Supplementary Note: Stepwise changes to an antibody Fv against a Rieske domain-containing protein from Sulfolobaceae

The binder covers a face of the target built from several strands, a short helical stretch and the loops between them. Greasy side chains form part of this face, lysines and arginines give it positive charge, and exposed strand edges offer backbone hydrogen bonds. The target is a Rieske domain-containing protein from Sulfolobaceae, a family of domains best known for holding an iron-sulfur cluster. The binder is an antibody Fv with a heavy chain (HC) and a light chain (LC). Both the structures and the effects on binding described here are computed, and none has been tested by experiment.

Target sequence: MAPVKKVKLCNISDVNEGDIKGFRIENRSLIVIKVKNKIYVYDALCTHRNCNLARMGILKDNKIVCTCHESEFDIETGKPVNGLARKPLTKYEFVIEDNTISVIIP

Starting binder sequence: VH: QVQLVQSGAEVKKPGASVKVSCKASGYTFKYYYISWVRQAPGQGIEWMGWINAKNGKTNYAQKVQGRVTMTTDRSTSTAYMDLRSLRSDDTAVYYCARVIKDNVSIEPPGLIFQVWGQGTTVTVSS VL: DVVMTQSPLSLPVTLGQPASISCRSSQSLVDDFGDSDLNWFQQRPGQSPRRLIYKADDLDSGVPDRFSGSGSGTDFTLKISRVEAEDVGFYYCMQSLQLPATFGGGTKVEIK

In silico complex, binder last:
Amino acid sequence: MAPVKKVKLCNISDVNEGDIKGFRIENRSLIVIKVKNKIYVYDALCTHRNCNLARMGILKDNKIVCTCHESEFDIETGKPVNGLARKPLTKYEFVIEDNTISVIIP
Amino acid sequence: QVQLVQSGAEVKKPGASVKVSCKASGYTFKYYYISWVRQAPGQGIEWMGWINAKNGKTNYAQKVQGRVTMTTDRSTSTAYMDLRSLRSDDTAVYYCARVIKDNVSIEPPGLIFQVWGQGTTVTVSS
Amino acid sequence: DVVMTQSPLSLPVTLGQPASISCRSSQSLVDDFGDSDLNWFQQRPGQSPRRLIYKADDLDSGVPDRFSGSGSGTDFTLKISRVEAEDVGFYYCMQSLQLPATFGGGTKVEIK
């Protein structure tokens, strides 16, 4: 079995309801989103033209909006639901231990 | 097309107030912040504050704290900046801008200016 | 507050020649991603400002590639490789690391 790397991102209280928080770990840019007390972790790069959602993203209802070209993604699935993007955002597995969010990197 | 259209030029006497409007179109108004800046003749740009169009929360620059009120009307997608007790050094071109929070910057988080209004000249003279 | 200092205040240039504008911040503009949160704006006569450069050296969409930015931390430069008549106006640096947003005093670019 290939080793699975667990990398600490933040405390769950560091991410506010309805908020996007950006992280860079190793060679990856990630966003953490909290909506209705649920955590979602995605690659930060918009699949249209790699605009960084940590800087250029907002949350609109149940969608992640990339403000570079107005691509919209479903928060729960990461799938494109409007605009120019055609591929879903890459979802990362994560664990929450002692109120700490850690991402699982293959 | 995202657009911010501001109200027309104003001439005021010292001690009066001015209220500048900024009408937004081409996007969902409540999901963005509106920031106000001003530029005095022959001077650089000075940040005045921002307002969150979703909940009306504001953050004002120290220099204008106590004299400025920023509001929004979501039904008309319009932001307002009311500056009171005007002085001659308030003479400037006032700009609104659509901004978003930079989710990577340190606290308090910086703003990313995306689209600017055309500007409103306010002249304060006796 | 982060103080932004630009030089020169006035920059007379010859068409077709390069131009260079300096901006210095009173503290490091490096963010948690390791990028420097320094922006450059152009304001043509009678117009509102337009962003040219973000993160010190990234060209904004639709901006001609004769514009470039460089620097990190506290010292930054905007360059125009060959000045065109349409480049006349004011140029401002701005830090977007933290509130309050602060701008440099501006540089007037004019044709000799």
């Amino acid at each position: 079995m290939a080793p699975v790397k667990k990398v600490k991102l933040c405390n769950i209280s560091d991410v506010n309801e309805g908020d996007i928080k950006g992280f860079r770990i190793e060679n990856r840019s990630l966003i953490v989103i909290k909506v209705k007390n649920k955590i979602y972790v995605y690659d930060a790069l918009c699949t249209h033209r790699n605009c960084n959602l940590a800087r250029m993203g907002i949350l609109k209802d149940n969608k992640i909006v990339c403000t570079c070209h107005e691509s919209e993604f479903d928060i729960e699935t990461g799938k494109p639901v409007n605009g120019l993007a055609r591929k879903p955002l890459t979802k990362y597995e994560f664990v929450i231990e002692d109120n700490t969010i850690s991402v699982i990197i293959p | 097309q995202v657009q911010l259209v501001q109200s027309g030029a104003e001439v005021k006497k010292p001690g009066a107030s001015v209220k500048v409007s900024c009408k937004a179109s081409g996007y969902t108004f409540k999901y963005y912040y509106i920031s106000w800046v001003r530029q005095a003749p022959g001077q650089g740009i000075e940040w005045m504050g921002w307002i969150n169009a979703k909940n009306g929360k504001t953050n004002y620059a120290q220099k204008v704290q106590g004299r400025v009120t920023m509001t929004t009307d979501r039904s008309t997608s319009t932001a307002y900046m009311d500056l009171r007790s005007l002085r001659s050094d308030d003479t400037a071109v006032y700009y609104c801008a659509r901004v978003i929070k930079d989710n990577v910057s340190i606290e308090p988080p910086g703003l990313i200016f995306q689209v600017w209004g055309q500007g409103t000249t306010v002249t304060v003279s006796s | 507050d982060v103080v932004m200092t630009q030089s020169p205040l006035s920059l007379p240039v010859t068409l077709g020649q390069p131009a260079s504008i300096s901006c210095r911040s009173s503290q490091s503009l490096v963010d948690d991603f390791g990028d420097s949160d320094l922006n450059w704006f152009q304001q043509r006569p009678g117009q509102s400002p337009r962003r040219l450069i973000y993160k010190a050296d990234d060209l904004d969409s639709g901006v001609p590639d004769r514009f470039s930015g460089s620097g990190s931390g506290t010292d930054f430069t905007l360059k125009i490789s060959r000045v065109e008549a349409e480049d006349v106006g004011f140029y401002y640096c701005m830090q977007s690391l933290q509130l309050p947003a602060t701008f440099g005093g501006g540089t007037k670019v004019e044709i000799k």

Residues are numbered sequentially along each chain, not by an antibody scheme. In the starting model, HC Tyr31 and Tyr32 in CDR-H1 lie against target Lys60 and against target Ile58 and Thr67, respectively. In CDR-H3, HC Ile100 contacts target Met56 and Ile58, HC Lys101 pairs with target Asp19, and HC Asn103 sits beside target Ile20 and Ala54. LC Asp31, Asp35 and Asp37 in CDR-L1 surround target Arg55 with negative charge, and LC Phe33 lies over target Gly22, Phe23, Arg24 and Ala54. Each step below is compared with the baseline, meaning the best design so far.

Step 1. The HC T28D/Y31E/Y32F mutation is predicted to compromise affinity for the target, so the baseline stays as it is. All three changes lie in CDR-H1. In the baseline, HC Thr28 only grazes target Lys60, HC Tyr31 covers Lys60 and hydrogen-bonds to target Asp61, and HC Tyr32 rests on target Ile58 and Thr67. The variant's placement is too uncertain for its new contacts to be read. One likely factor is that Glu31 replaces an aromatic ring with a negative charge near the acidic Asp61, but the three changes are not separated.

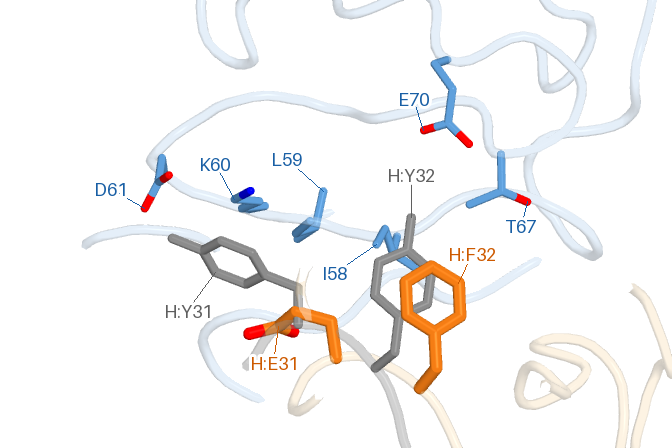
Close-up of HC Y31E and Y32F near target Ile58, Lys60, Asp61 and Thr67, with the old side chains in gray, the new ones in orange and the target's residues in blue. These views use one predicted model apiece and draw its polar contacts as dashes; only those that persist from model to model count as bonds in the text.

Step 2. In our computational screen, HC T28S/N103G is predicted to strengthen binding, and the pair becomes the new baseline. In CDR-H1, Ser28 now hydrogen-bonds to target Lys60, which Thr28 only grazed. In CDR-H3, Asn103 touched target Ile20 and Ala54, and its side chain hydrogen-bonded to the Ala54 backbone. Gly103 gives up those side-chain contacts but keeps the backbone-to-backbone hydrogen bonds with target Gly22 and Ala54. HC Ile112 also loses its contact with target Met56, and LC Lys55 is no longer noted as a like charge close to target Arg55. The retained backbone pairing may matter more than the lost side chain, though the step does not divide the gain between its two changes.

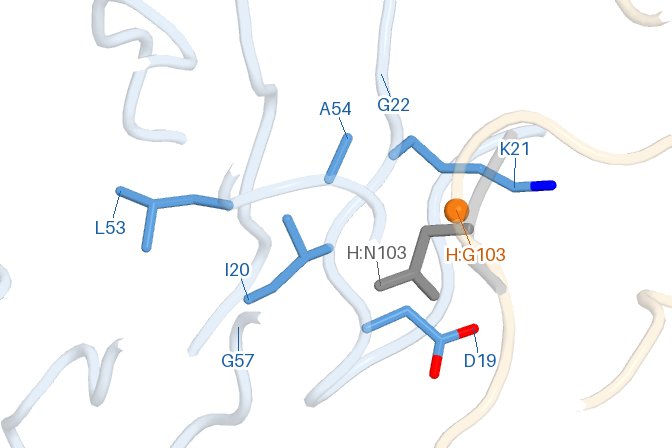
Close-up of HC N103G beside target Ile20, Gly22 and Ala54.

Step 3. Incorporating HC Y32F/D102E with LC G34S is expected to reduce affinity by a wide margin, and the baseline is kept. HC Tyr32 rests on target Ile58 and Thr67, HC Asp102 in CDR-H3 forms a salt bridge with target Arg55, and LC Gly34 in CDR-L1 just reaches target Arg24. The variant has no reliable modeled placement. Phe keeps the ring of Tyr and Glu keeps the charge of Asp, so the baseline contacts do not explain a loss this large. Glu is longer than Asp, which may disturb a close charge pair, but this is only an inference.

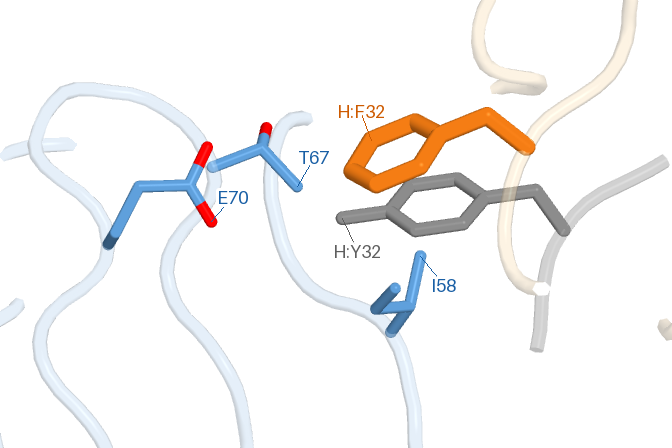
Close-up of HC Y32F near target Ile58, Thr67 and Glu70.

Step 4. Mutant HC Y32A/R98S: target binding is predicted to be greatly diminished, and the baseline is retained. Tyr32 provides the CDR-H1 contact with target Ile58 and Thr67, whereas HC Arg98, at the base of CDR-H3, has no lasting contact with the target. The model does not settle on a trustworthy position for the variant. Ala is far smaller than Tyr and cannot cover the same surface, which probably contributes. A part played by Arg98 cannot be excluded, because the two changes are made together.

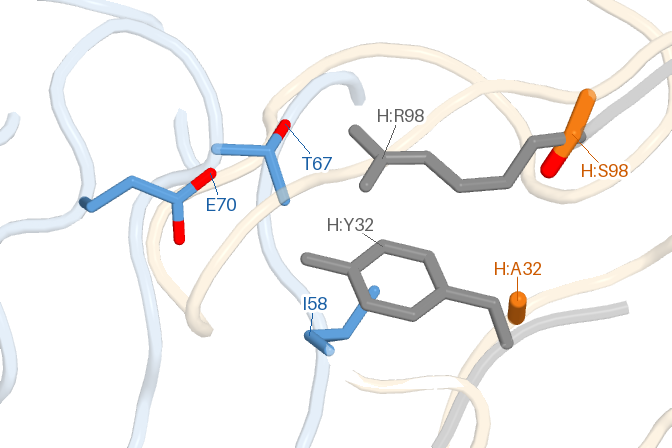
Close-up of HC Y32A and R98S near target Ile58, Thr67 and Glu70, with the variant laid onto the earlier design's pose.

Step 5. The HC S28D/Y32I mutation, combined with LC D35W, is predicted to compromise affinity for the target severely, and it is not carried forward. In the baseline, HC Ser28 hydrogen-bonds to target Lys60, HC Tyr32 contacts target Ile58 and Thr67, and LC Asp35 in CDR-L1 forms a salt bridge with target Arg24. The variant's contacts cannot be read with confidence. Trp35 has no charge to offer Arg24, a plausible source of loss. Asp28 would seem well matched to Lys60, so charge at that position does not account for the result.

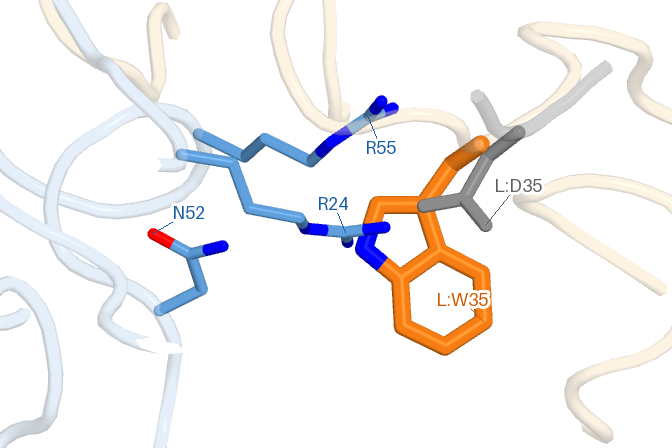
Close-up of LC D35W near target Arg24, Asn52 and Arg55, with the variant laid onto the earlier design's pose.

Step 6. In our computational screen, HC Y32F/G103S/Q114G is predicted to weaken binding strongly, and the baseline does not change. Tyr32 rests on target Ile58 and Thr67, Gly103 pairs through its backbone with target Gly22 and Ala54, and Gln114, near the end of CDR-H3, hydrogen-bonds to target Thr67. No dependable placement emerges for the variant. Gly114 has no side chain with which to replace Gln's polar contact, which may explain part of the drop. The shares of the other two changes remain unknown.

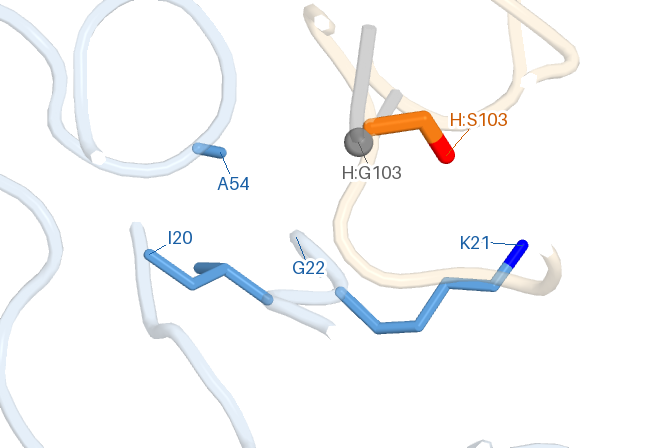
Close-up of HC G103S near target Ile20, Lys21, Gly22 and Ala54, with the variant laid onto the earlier design's pose.

Step 7. Incorporating HC S28A/I100P is expected to reduce affinity substantially, so the baseline stands. Ser28 hydrogen-bonds to target Lys60, and Ile100 in CDR-H3 fits against target Met56 and Ile58, a greasy part of the surface. The variant's pose is not certain enough to show what replaces these contacts. Ala28 lacks the hydroxyl group of Ser, and Pro100 is a smaller, more rigid residue than Ile. Either difference could contribute, and the step does not tell them apart.

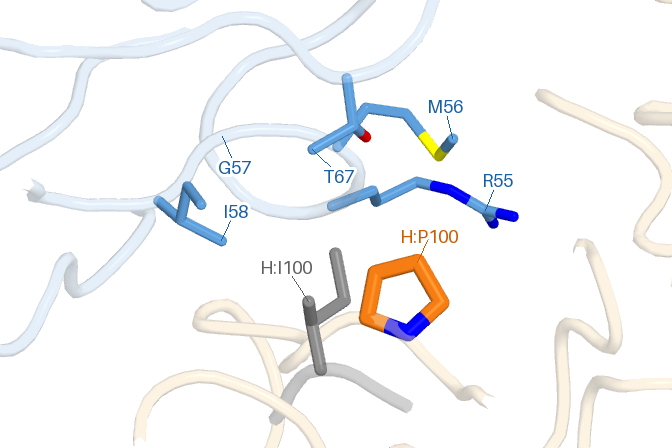
Close-up of HC I100P near target Arg55, Met56, Ile58 and Thr67.

Step 8. Mutant HC D102N/I106R with LC D32G: target binding is predicted to be greatly enhanced, and this design becomes the new baseline. In CDR-H3, Asp102 formed a salt bridge with target Arg55, while Asn102 only skims target Ala54 and Arg55. Position 106 has no lasting target contact as either Ile or Arg. In CDR-L1, Asp32 had no steady contact, and Gly32 lightly meets target Arg24. Nearby, LC Phe33 gains contacts with target Ala44 and Asn52, while LC Lys55 again lies close to the like-charged Arg55. The wider contact of Phe33 may help, but the gain cannot be assigned to any one change, and the lost salt bridge would by itself suggest the opposite result.

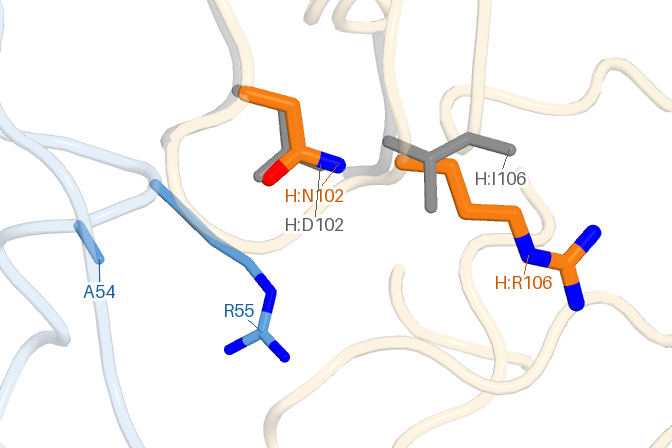
Close-up of HC D102N and I106R near target Ala54 and Arg55.

Step 9. The HC I112V mutation, combined with LC D35N, is predicted to compromise affinity for the target by a large amount, and the baseline is kept. In CDR-H3, Ile112 lightly touches target Arg55, and Val112 makes fuller contact with target Arg55 and Met56. In CDR-L1, Asp35 forms a salt bridge with Arg55, and Asn35 has no steady contact. HC Val104 also loses target Gly22, and LC Lys55 loses its packing against Arg55. Asn is uncharged, so the missing salt bridge is the likelier cause, although the changes were not tried separately.

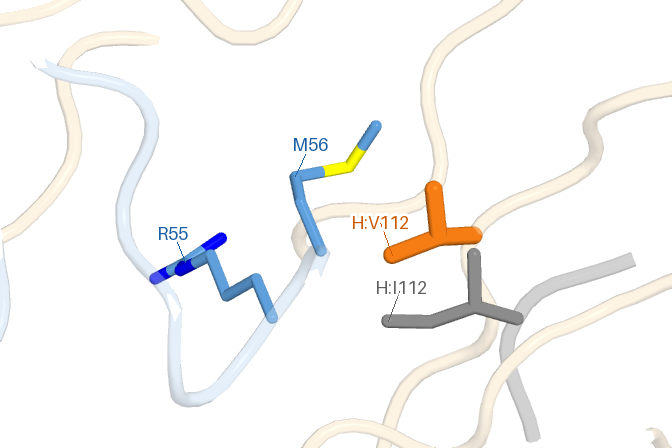
Close-up of HC I112V near target Arg55 and Met56.

Step 10. In our computational screen, HC I100V/I112S is predicted to weaken binding markedly, and it is set aside. Both residues belong to CDR-H3. Ile100 contacts target Met56 and Ile58, while Ile112 only brushes target Arg55. The model offers no firm position for the variant. Val is slightly smaller than Ile and may fill the space beside Met56 and Ile58 less well, while Ser112 puts a small polar group where a greasy one was. So large a drop from such modest replacements is not fully explained by the contacts.

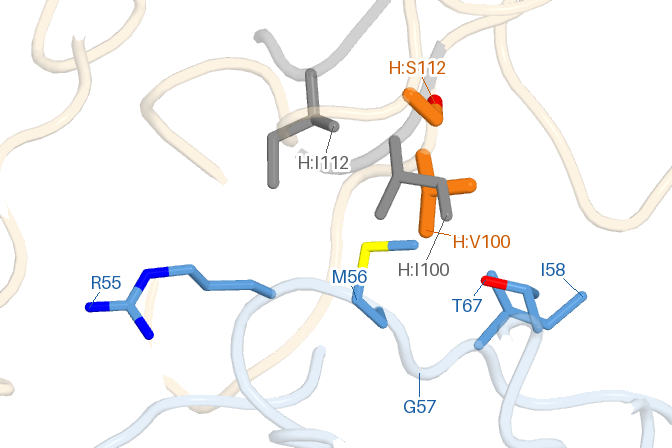
Close-up of HC I100V and I112S near target Arg55, Met56, Ile58 and Thr67, with the variant laid onto the earlier design's pose.

Step 11. Incorporating HC Y31E/Y32H/V104G is expected to reduce affinity heavily, and the baseline remains in place. Tyr31 covers target Lys60 and hydrogen-bonds to target Asp61, Tyr32 rests on target Ile58 and Thr67, and Val104 in CDR-H3 lies against target Gly22 and Arg55. The variant's own contacts are too uncertain to describe. All three replacements remove greasy or aromatic surface from the interface, which probably hurts, but their separate effects are not known.

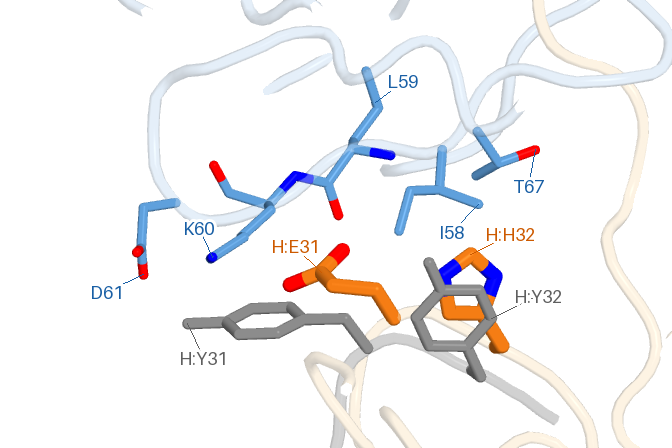
Close-up of HC Y31E and Y32H near target Ile58, Lys60, Asp61 and Thr67, with the variant laid onto the earlier design's pose.

Step 12. Mutant HC I100R/N102F with LC F33L: target binding is predicted to be greatly diminished, and the baseline is unchanged. HC Ile100 fits against target Met56 and Ile58, and HC Asn102 barely reaches target Ala54 and Arg55. LC Phe33 has the broadest contact, spanning target Gly22, Phe23, Arg24, Ser29, Ala44 and Asn52, and its backbone hydrogen-bonds to Arg24. No reliable pose is found for the variant. Arg100 would bring a charge to a greasy contact, a likely penalty, but Leu33 also lacks the aromatic ring of Phe, and the step does not separate them.

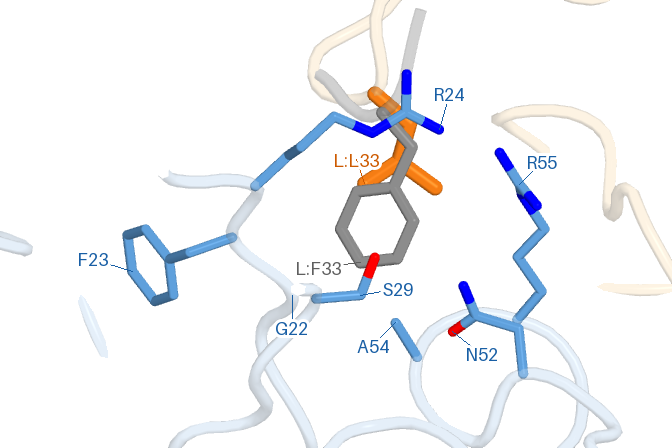
Close-up of LC F33L near target Gly22, Phe23, Arg24, Ser29 and Asn52.

Step 13. The HC A53P/I112V mutation, combined with LC D57S, is predicted to boost affinity for the target, and it becomes the new baseline. HC position 53 in CDR-H2 and LC position 57 in CDR-L2 have no steady target contact before or after. Val112 lightly touches target Arg55 and Met56, where Ile112 touched only Arg55. These small differences do not explain the gain. I112V also appears in step 9, beside LC D35N, in a design predicted to be much weaker. The comparison makes D35N the stronger suspect there, without proving it, since A53P and D57S could also offset a cost.

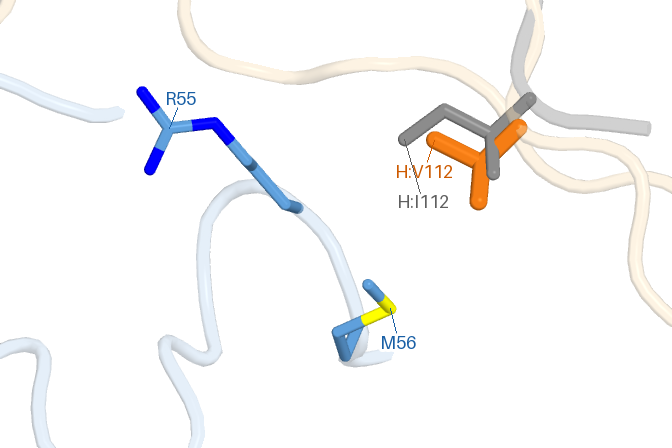
Close-up of HC I112V near target Arg55 and Met56.

Step 14. In our computational screen, HC Y31P/Q114G with LC F33R is predicted to weaken binding severely, and the baseline is retained. HC Tyr31 covers target Lys60 and hydrogen-bonds to target Asp61, HC Gln114 hydrogen-bonds to target Thr67, and LC Phe33 lies over target Gly22, Phe23, Arg24, Ser29 and Ala54. The variant has no well-defined placement. Arg33 would bring a positive charge close to the positively charged Arg24, a probable source of repulsion, but the other two changes also remove baseline contacts.

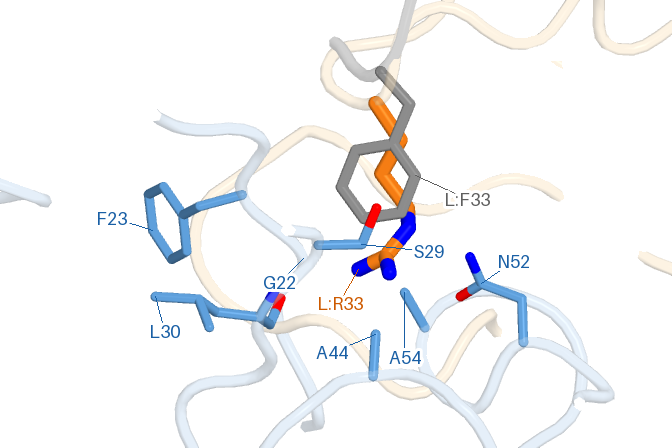
Close-up of LC F33R near target Gly22, Phe23, Ser29, Ala44 and Ala54, with the variant laid onto the earlier design's pose.

Step 15. Incorporating LC G32P/Y54H is expected to reduce affinity greatly, and the baseline is kept. Gly32 in CDR-L1 grazes target Arg24, and so does Pro32. Position 54, in the framework, has no steady target contact as either Tyr or His. The direct contacts therefore give no reason for the drop. Pro is much more rigid than Gly and might alter the loop that carries Phe33 and the acidic residues, but this is an inference, and Y54H could be responsible instead.

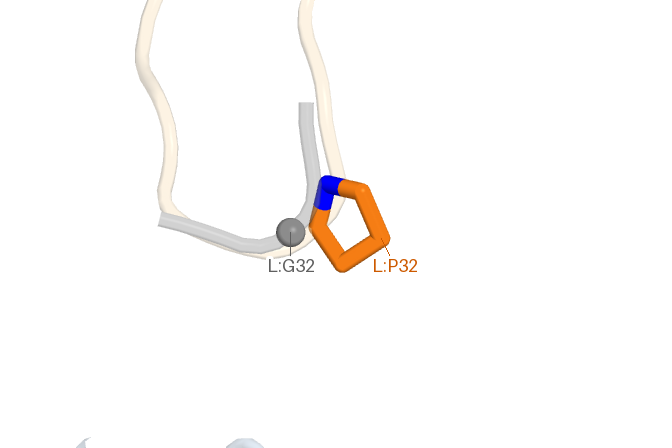
Close-up of LC G32P with the old binder laid onto the new pose, where no target residue is close enough to be drawn.

The overall best design is the one from step 13. It is predicted to bind far better than the starting binder, and it carries HC T28S, A53P, D102N, N103G, I106R and I112V with LC D32G and D57S.

Final binder sequence: VH: QVQLVQSGAEVKKPGASVKVSCKASGYSFKYYYISWVRQAPGQGIEWMGWINPKNGKTNYAQKVQGRVTMTTDRSTSTAYMDLRSLRSDDTAVYYCARVIKNGVSREPPGLVFQVWGQGTTVTVSS VL: DVVMTQSPLSLPVTLGQPASISCRSSQSLVDGFGDSDLNWFQQRPGQSPRRLIYKASDLDSGVPDRFSGSGSGTDFTLKISRVEAEDVGFYYCMQSLQLPATFGGGTKVEIK

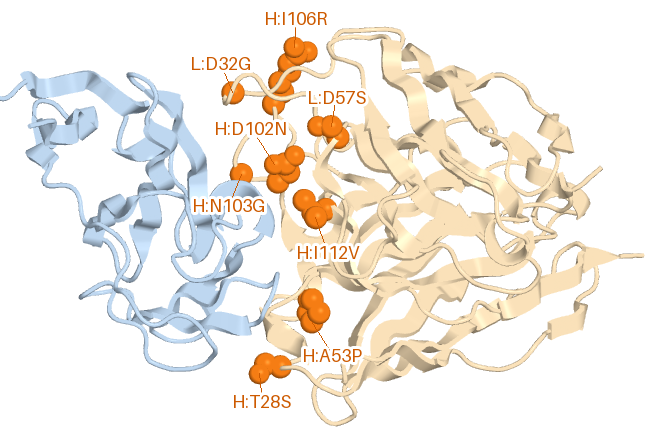
The whole final complex, with the target in pale blue, the binder in pale orange and the side chains that differ from the start shown as orange spheres.

What this target wants from a binder, as far as the predictions go, is a greasy and aromatic core bordered by well-placed charges. They favor Tyr at HC 31 and 32, against target Lys60, Asp61, Ile58 and Thr67. Every step that replaces either residue is predicted to be worse, even when Phe takes the place of Tyr32, though never as a single change. Ile at HC 100 suits target Met56 and Ile58, and each step with Val, Pro or Arg there loses ground. Phe at LC 33 spans the target strand around Arg24, and the steps with Leu or Arg there both fall far behind.

Target Arg24 and Arg55 call for acidic partners. LC Asp31, Asp35 and Asp37 fill that role in the final model, and both steps that remove the charge at position 35 are predicted to be much weaker. Acid is not needed everywhere, since HC Asn102 arrives with a large predicted gain. At HC 28, Ser is favored over the original Thr, while the steps with Asp or Ala fare worse. Gly at HC 103 keeps the backbone pairing with target Gly22 and Ala54, and Gln at HC 114 supplies a polar contact to target Thr67.

The predictions advise against charge in the greasy contacts, added positive charge near the target's arginines, and loss of the CDR-H1 aromatic rings. They also urge caution at positions that barely touch the target, such as LC 32, where Gly comes with a gain and Pro with a loss. Because every step combines changes, these are leanings for each position, not isolated effects.